User: The target is a thioredoxin from Saganbacteria, possibly one domain of it, and the binder is a nanobody.

Target sequence: MGEKPETTESQPLAEYLNQGLPAIVKLGADWCPPCRQMKPILKELAKELKGKVIVLDLDIEKHRDLAEQYGISSIPTTLFYNSKGKLKKKVVGFIGKDQILNILKTP

Starting nanobody: QVQLVESGGGLVQAGGSLRLSCAASGSTDNIEMMGWYRQAPGKQRELVAAIFSDGSIYYADSVKGRFTLSRDNAKNTVYLQMNSLKPEDTAVYYCNVGVLWRYWGQGTQVTVSS

This is the structural model for those sequences.
Amino acid sequence: MGEKPETTESQPLAEYLNQGLPAIVKLGADWCPPCRQMKPILKELAKELKGKVIVLDLDIEKHRDLAEQYGISSIPTTLFYNSKGKLKKKVVGFIGKDQILNILKTP
Amino acid sequence: QVQLVESGGGLVQAGGSLRLSCAASGSTDNIEMMGWYRQAPGKQRELVAAIFSDGSIYYADSVKGRFTLSRDNAKNTVYLQMNSLKPEDTAVYYCNVGVLWRYWGQGTQVTVSS
């Protein structure tokens, strides 16, 4: 079974953020070329970080409230939450696997 | 804050061409995407084309092959070249620097007569 990023179809974002794990939340769209370039990276991370970091790949059209909450007006945008469910960092634009891992290592 | 100035709209006969311009000024450092939306009377606003900072471009299927989006990075300006225009392209065209199509500009009218 291949691991893949989570979505909010089975449970809301708040439930993911309440699990005591850091989380990566990417907001994007299927039509968005740099968002599509991130999909294989997030798939690798979801597999490699299973049980350690929650990885979500969300459609920004389905999460307008989240976009408004953090002032997100461009995609892709990646939100990094700490293990207590607090936003640690917001990154606009494409980011690669190494940059994501470096952000995860900082407190 | 980003200020957007749209221009280039007008009245044109079917089969004709128009070129829209959108100049961005102000705090332009974190503009990842620039693009065009349009809204015809009685219809929802739709994304027409978008160019990203990595140079990739999205086109809606309804305009692919007829419209060309380009960007002049030195001027923070995007251009939408609209060829082979159809009456169905009649709309107010809005420049936007984000994906939440509720963007902030006055728009430019494009009217394509048969």

What is the site like?

Reply: It spans the target's W31-C32-P33-P34 stretch, a loop carrying S73, S74 and I75, and a helical patch with I60 and R64. The nanobody's CDR2 faces the first, and CDR3 the other two. Numbering runs sequentially along each chain, not by an antibody scheme. All structures, and all gains or losses in binding, are computed rather than measured.

User: Tell me whether the replacement E32N affects how the nanobody binds.

Reply: It seems to: predicted binding improves. In CDR1, glutamate only rests against the target's G93. Asparagine hydrogen-bonds to the target's S74 and the backbone of I75, and touches V92. Its short, neutral amide can both donate and accept hydrogen bonds, which probably suits this loop. E32N joins the incumbent, the best design so far.

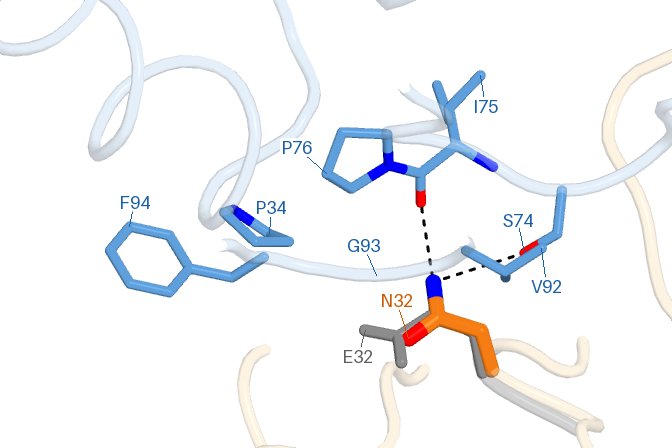
E32N beside target S74, I75, V92 and G93, with the old side chain gray, the new one orange and the target blue. Dashes in these pictures mark polar contacts in a single prediction; a bond that most other predictions lack is treated as absent in the text.

User: What's the likely effect of S56E/Y58S/V97I/G98V?

Reply: Likely a large loss in binding, with no reliable pose. In the incumbent, CDR2's S56 and Y58 lie against the target's P33 and W31, while CDR3's V97 and G98 make little contact. Losing the tyrosine ring may matter, but the four replacements can't be separated.

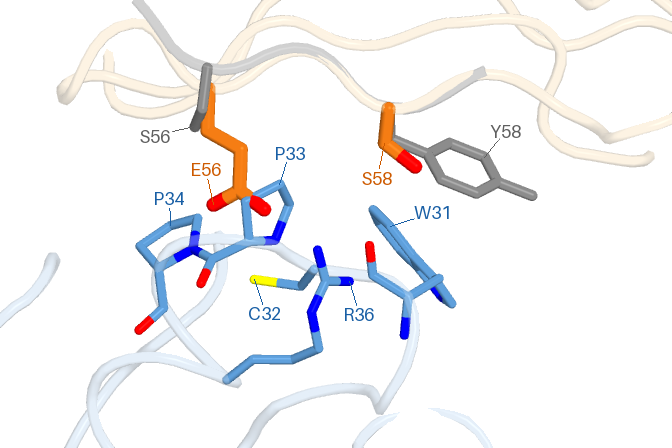
S56E/Y58S laid onto the earlier pose, near target W31 and P33.

User: Is the N32T variant a stronger binder than the incumbent?

Reply: No, it is predicted to be weaker. Threonine keeps the hydrogen bond to the target's S74 but loses the one to the I75 backbone, along with the V92 contact. A hydroxyl apparently does only part of the amide's job.

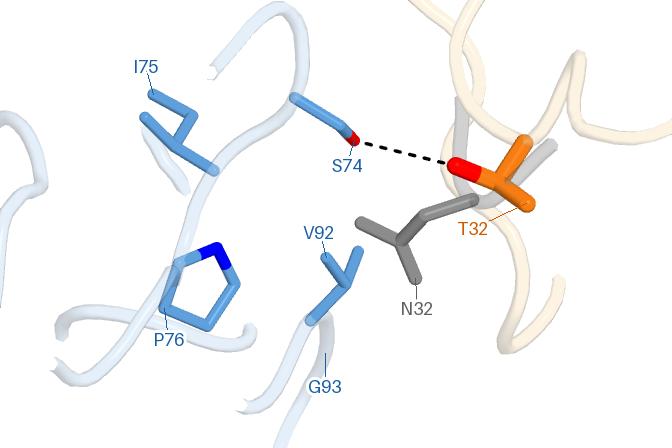
N32T near target S74, I75 and V92.

User: Thinking about S56R/I57V/Y58F/V99I for the binder. Worth it?

Reply: Probably not; binding is predicted to fall sharply, and the pose becomes uncertain. Three replacements alter CDR2 where it meets the target's W31 and P33. The other enlarges V99, which nestles against target I60, S73 and I75 and forms a backbone hydrogen bond with S73. Crowding is possible, but no single replacement can be blamed.

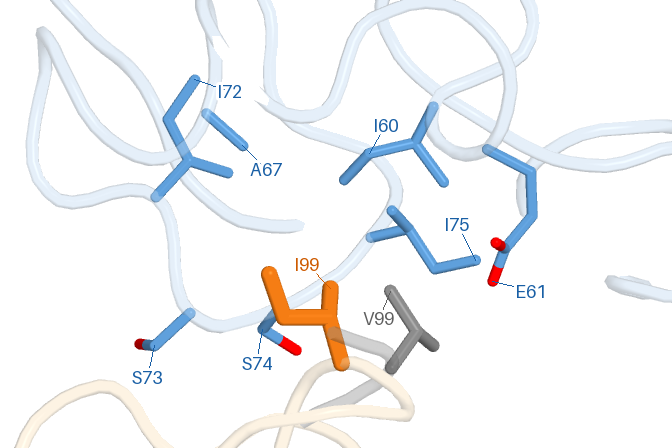
V99I among target I60, S73 and I75.

User: Would Y58Q help or hurt the interaction with the target?

Reply: Hurt, according to the prediction. Tyrosine lies against the target's W31, whereas glutamine leaves it and only grazes R36. The binder's N32 also loses contact with target V92, so losing the ring may shift the whole nanobody.

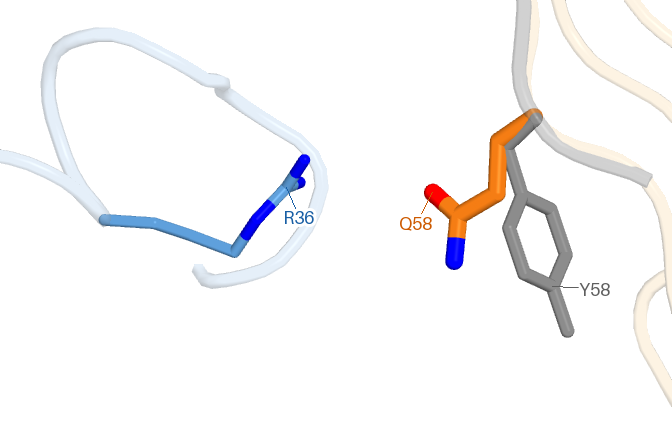
Y58Q near target R36, with the old binder laid onto the new pose.

User: Tell me whether N32I affects binding.

Reply: It seems to: predicted binding weakens greatly, and no dependable pose emerges. Isoleucine's side chain can form neither of asparagine's hydrogen bonds to the target's S74 and I75. That fits the milder setback with threonine, which keeps one.

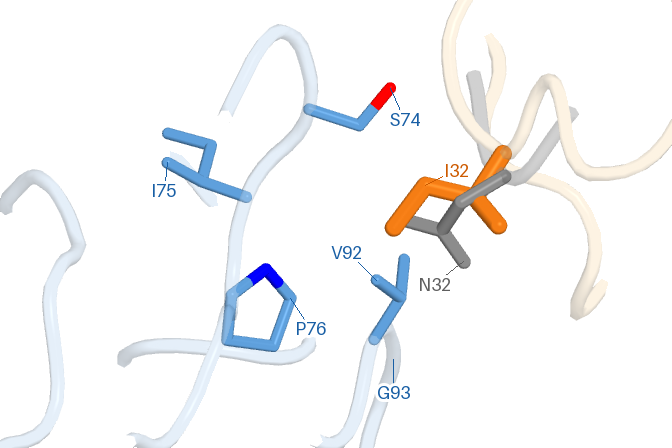
N32I near target S74, I75 and V92.

User: What's the likely effect of F52Y?

Reply: Likely a steep drop in binding. The phenylalanine in CDR2 covers the target's W31, C32, P33 and P34, a largely nonpolar surface. Tyrosine adds only a hydroxyl, yet the variant can't be placed with confidence. Perhaps that group has no room or no polar partner.

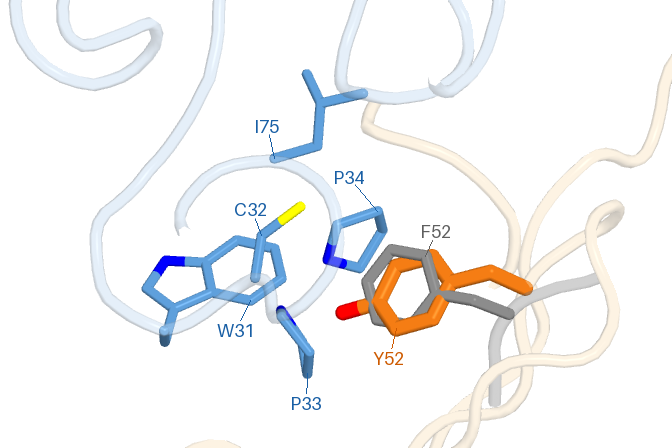
F52Y beside target W31, C32, P33 and P34.

User: Is the Y58L variant a stronger binder than the incumbent?

Reply: No, far weaker in the prediction, with no settled pose. Leucine is hydrophobic but lacks the broad, flat ring that tyrosine brings to the target's W31, so a nonpolar side chain alone seems insufficient.

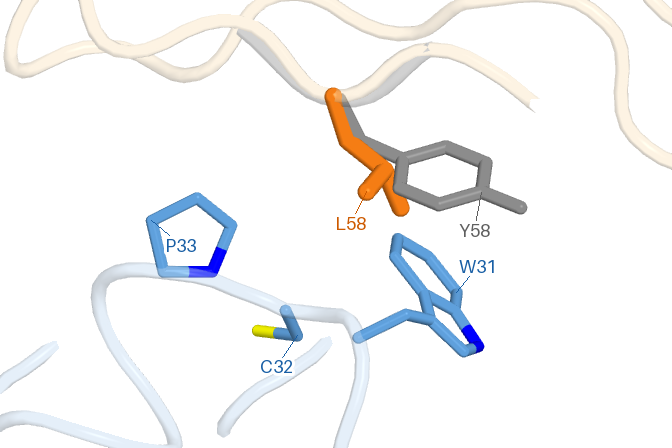
Y58L laid onto the earlier pose, near target W31.

User: Thinking about F52I. Worth it?

Reply: Probably not; a large loss is predicted, and the binding position is unresolved. Isoleucine is smaller and branches close to the backbone, so it probably can't span the target's W31 to P34 as phenylalanine does.

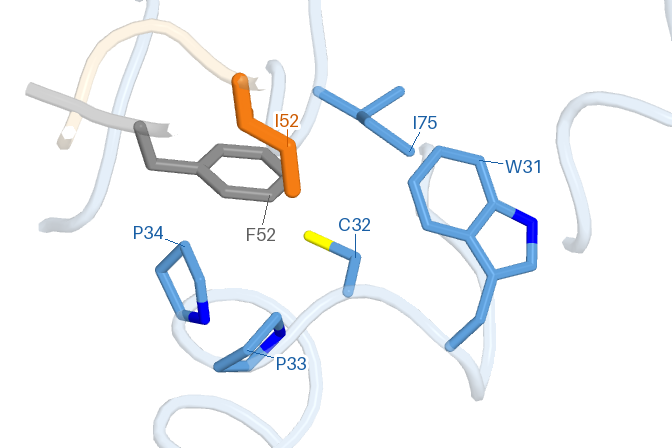
F52I beside target W31, C32, P33 and P34.

User: Would Y58I help or hurt?

Reply: It is expected to hurt badly, leaving no trustworthy pose. Like leucine, isoleucine puts a branched aliphatic group where a ring meets the target's W31, adding to the case that this contact depends on shape.

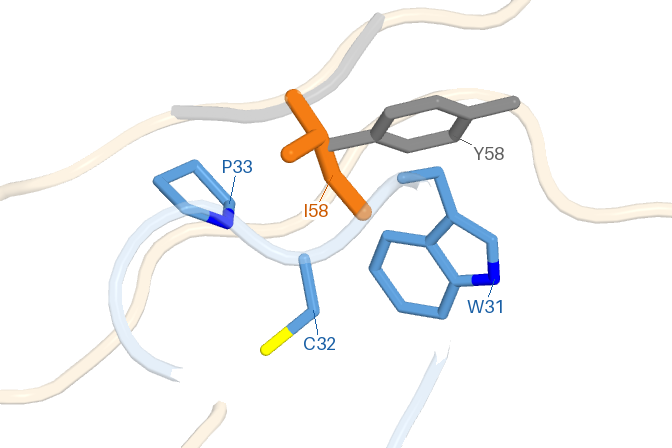
Y58I laid onto the earlier pose, near target W31.

User: Tell me whether W101S affects binding.

Reply: It seems to: predicted binding improves greatly. This CDR3 tryptophan rests on the target's E61 and R64 in the starting design, but only brushes R64 in the incumbent. Serine merely skims target S73, so the contacts don't explain the gain. Shedding a bulky, underused side chain may let the loop settle. W101S is carried forward with E32N.

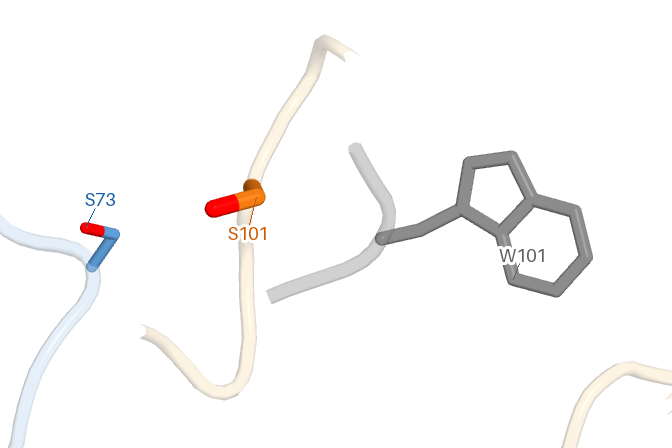
W101S near target S73, with the old binder laid onto the new pose.

User: What's the likely effect of F52L?

Reply: Likely a major loss in binding, without a credible pose. Leucine branches farther out than isoleucine, but it too presumably fails to reproduce the ring's fit against the target's W31 to P34.

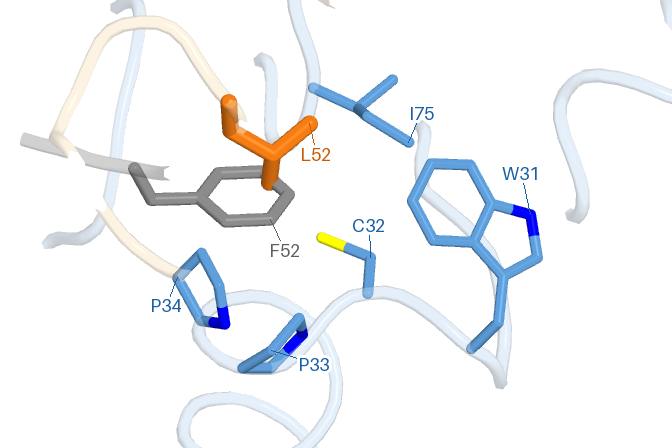
F52L beside target W31, C32, P33 and P34.

User: Is N32L/S56G/Y58P/G98Y a stronger binder than the incumbent?

Reply: No, it is predicted to be much weaker, and its placement is uncertain. It removes the amide that bonds to the target's S74 and I75, the serine touching P33 and the ring on W31, while adding bulk near S73. Any of these could contribute.

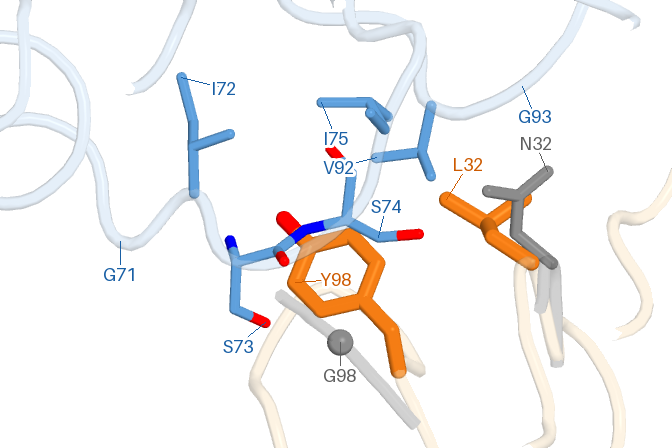
N32L/G98Y laid onto the earlier pose, near target S73, S74 and I75.

User: Thinking about I57E/G98D/V99M/L100F. Worth it?

Reply: Probably, yes. A gain in binding is predicted. Position 57 stays marginal, while D98 now sits against the target's S73, which glycine hardly reached. M99 keeps the backbone hydrogen bond to S73 and the I75 contact, trading W31 and I60 for S74.

F100 keeps leucine's contacts with target I60 and R64 and adds A67, though it gives up packing and a backbone hydrogen bond with S73. The binder's M33 also loses touch with S74. The larger ring may fill the helical patch better, but the gain belongs to the set, and all four enter the incumbent.

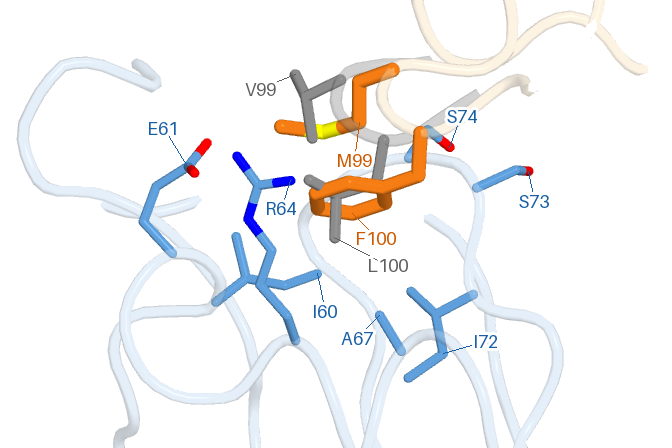
V99M/L100F near target I60, R64, A67, S73 and S74.

User: Would F52L help or hurt on this new incumbent?

Reply: Hurt, and heavily, by prediction; again no firm pose appears. The remodelled CDR3 apparently can't make up for losing phenylalanine's coverage of the target's W31 to P34.

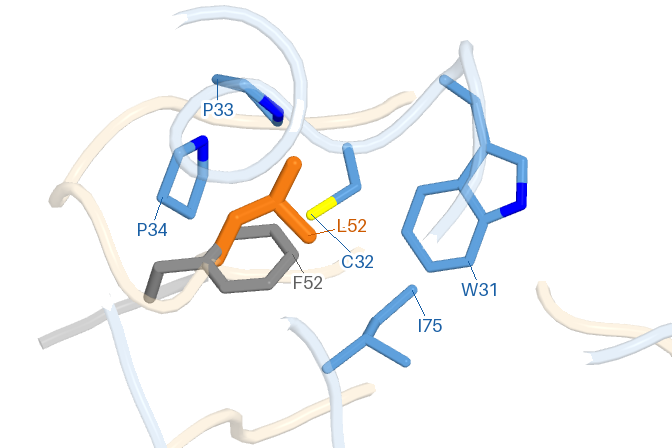
F52L laid onto the earlier pose, beside target W31, C32, P33 and P34.

User: Tell me whether E57I affects binding.

Reply: It doesn't appear to; predicted binding is about the same. Either side chain only grazes the target's P33. This reversal suggests that the gain from I57E/G98D/V99M/L100F comes from its CDR3 part. The incumbent keeps E57.

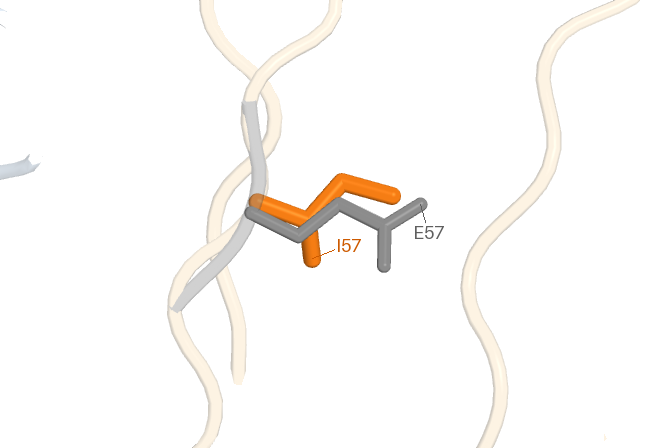
E57I, with no target residue close enough to be drawn.

User: What's the likely effect of M99Q?

Reply: Likely a large loss in binding. Glutamine keeps the backbone hydrogen bond to the target's S73 and the I75 contact, but exchanges S74 for W31. The binder's F100 meanwhile leaves target A67 and meets S73. Since valine and methionine both serve here, a polar amide probably sits poorly beside nonpolar I75 and W31.

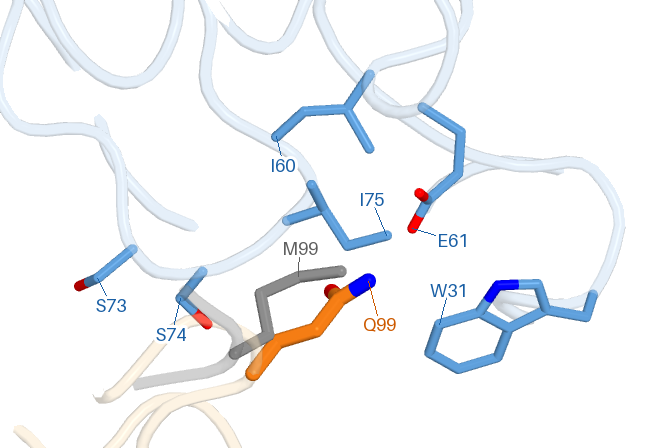
M99Q among target W31, S73, S74 and I75.

User: Is the F52N variant a stronger binder than the incumbent?

Reply: No, predicted binding is far weaker, and no convincing pose is found. Small, polar asparagine seems a poor substitute for a ring lying across the target's W31, C32 and two prolines.

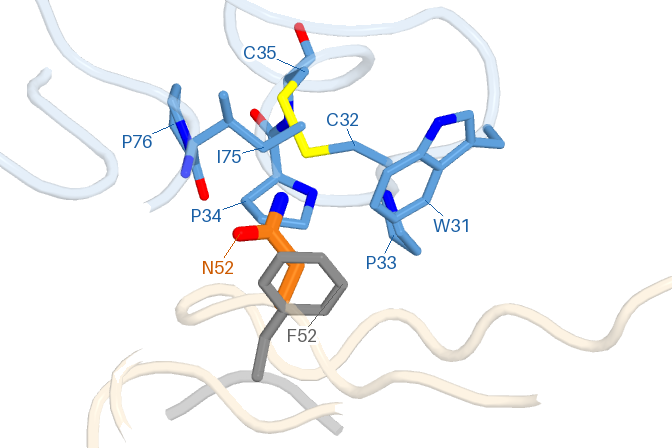
F52N laid onto the earlier pose, beside target W31, C32, P33 and P34.

User: Thinking about Y58R. Worth it?

Reply: Probably not; binding is predicted to drop steeply, with the pose in doubt. Arginine can stack on tryptophan, but here it apparently doesn't replace tyrosine against the target's W31. Its positive charge may also be unwelcome near target R36.

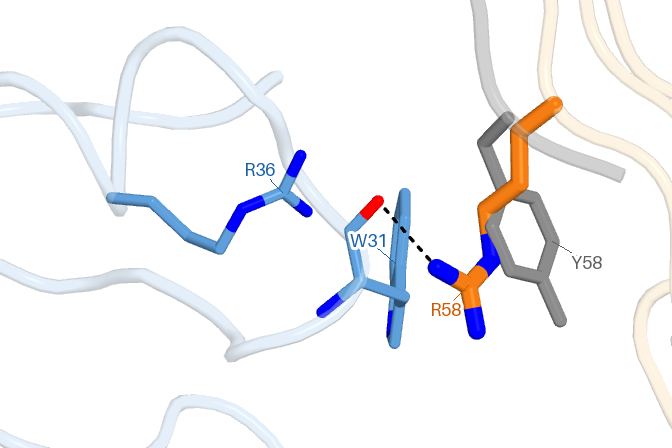
Y58R near target W31 and R36.

User: Which design comes out best overall?

Reply: The one carrying E32N/I57E/G98D/V99M/L100F/W101S. It has a confidently modelled interface and is predicted to bind far better than the start.

Final sequence: QVQLVESGGGLVQAGGSLRLSCAASGSTDNINMMGWYRQAPGKQRELVAAIFSDGSEYYADSVKGRFTLSRDNAKNTVYLQMNSLKPEDTAVYYCNVDMFSRYWGQGTQVTVSS

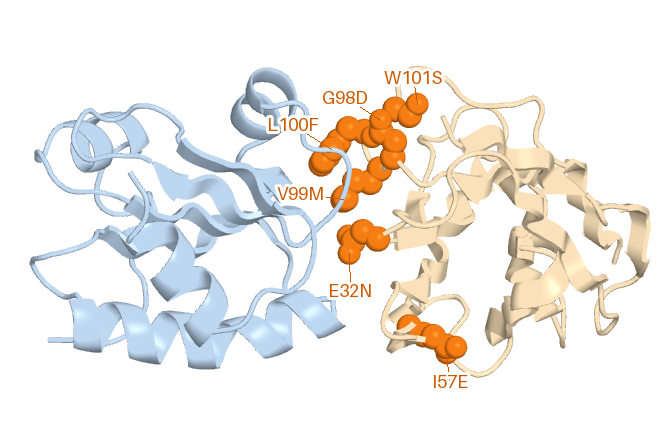
The final complex, with the target pale blue, the binder pale orange and the side chains that differ from the start as orange spheres.

User: So what does this target want from a binder?

Reply: The predictions favor aromatic rings against the target's W31 to P34 stretch: phenylalanine at binder position 52 and tyrosine at 58, with L47 and S56 alongside. At 32 they favor asparagine, which hydrogen-bonds to target S74 and the I75 backbone.

In CDR3, they favor a nonpolar residue at 99 that touches target I75 and pairs its backbone with S73. M99 does this in combination with D98, against S73, and F100, against I60, R64 and A67. Small serine is preferred to tryptophan at 101, while 57 accepts glutamate or isoleucine.

They argue against aliphatic or polar substitutes for F52 and Y58, even an added hydroxyl at 52, against giving up the amide at 32, and against glutamine at 99.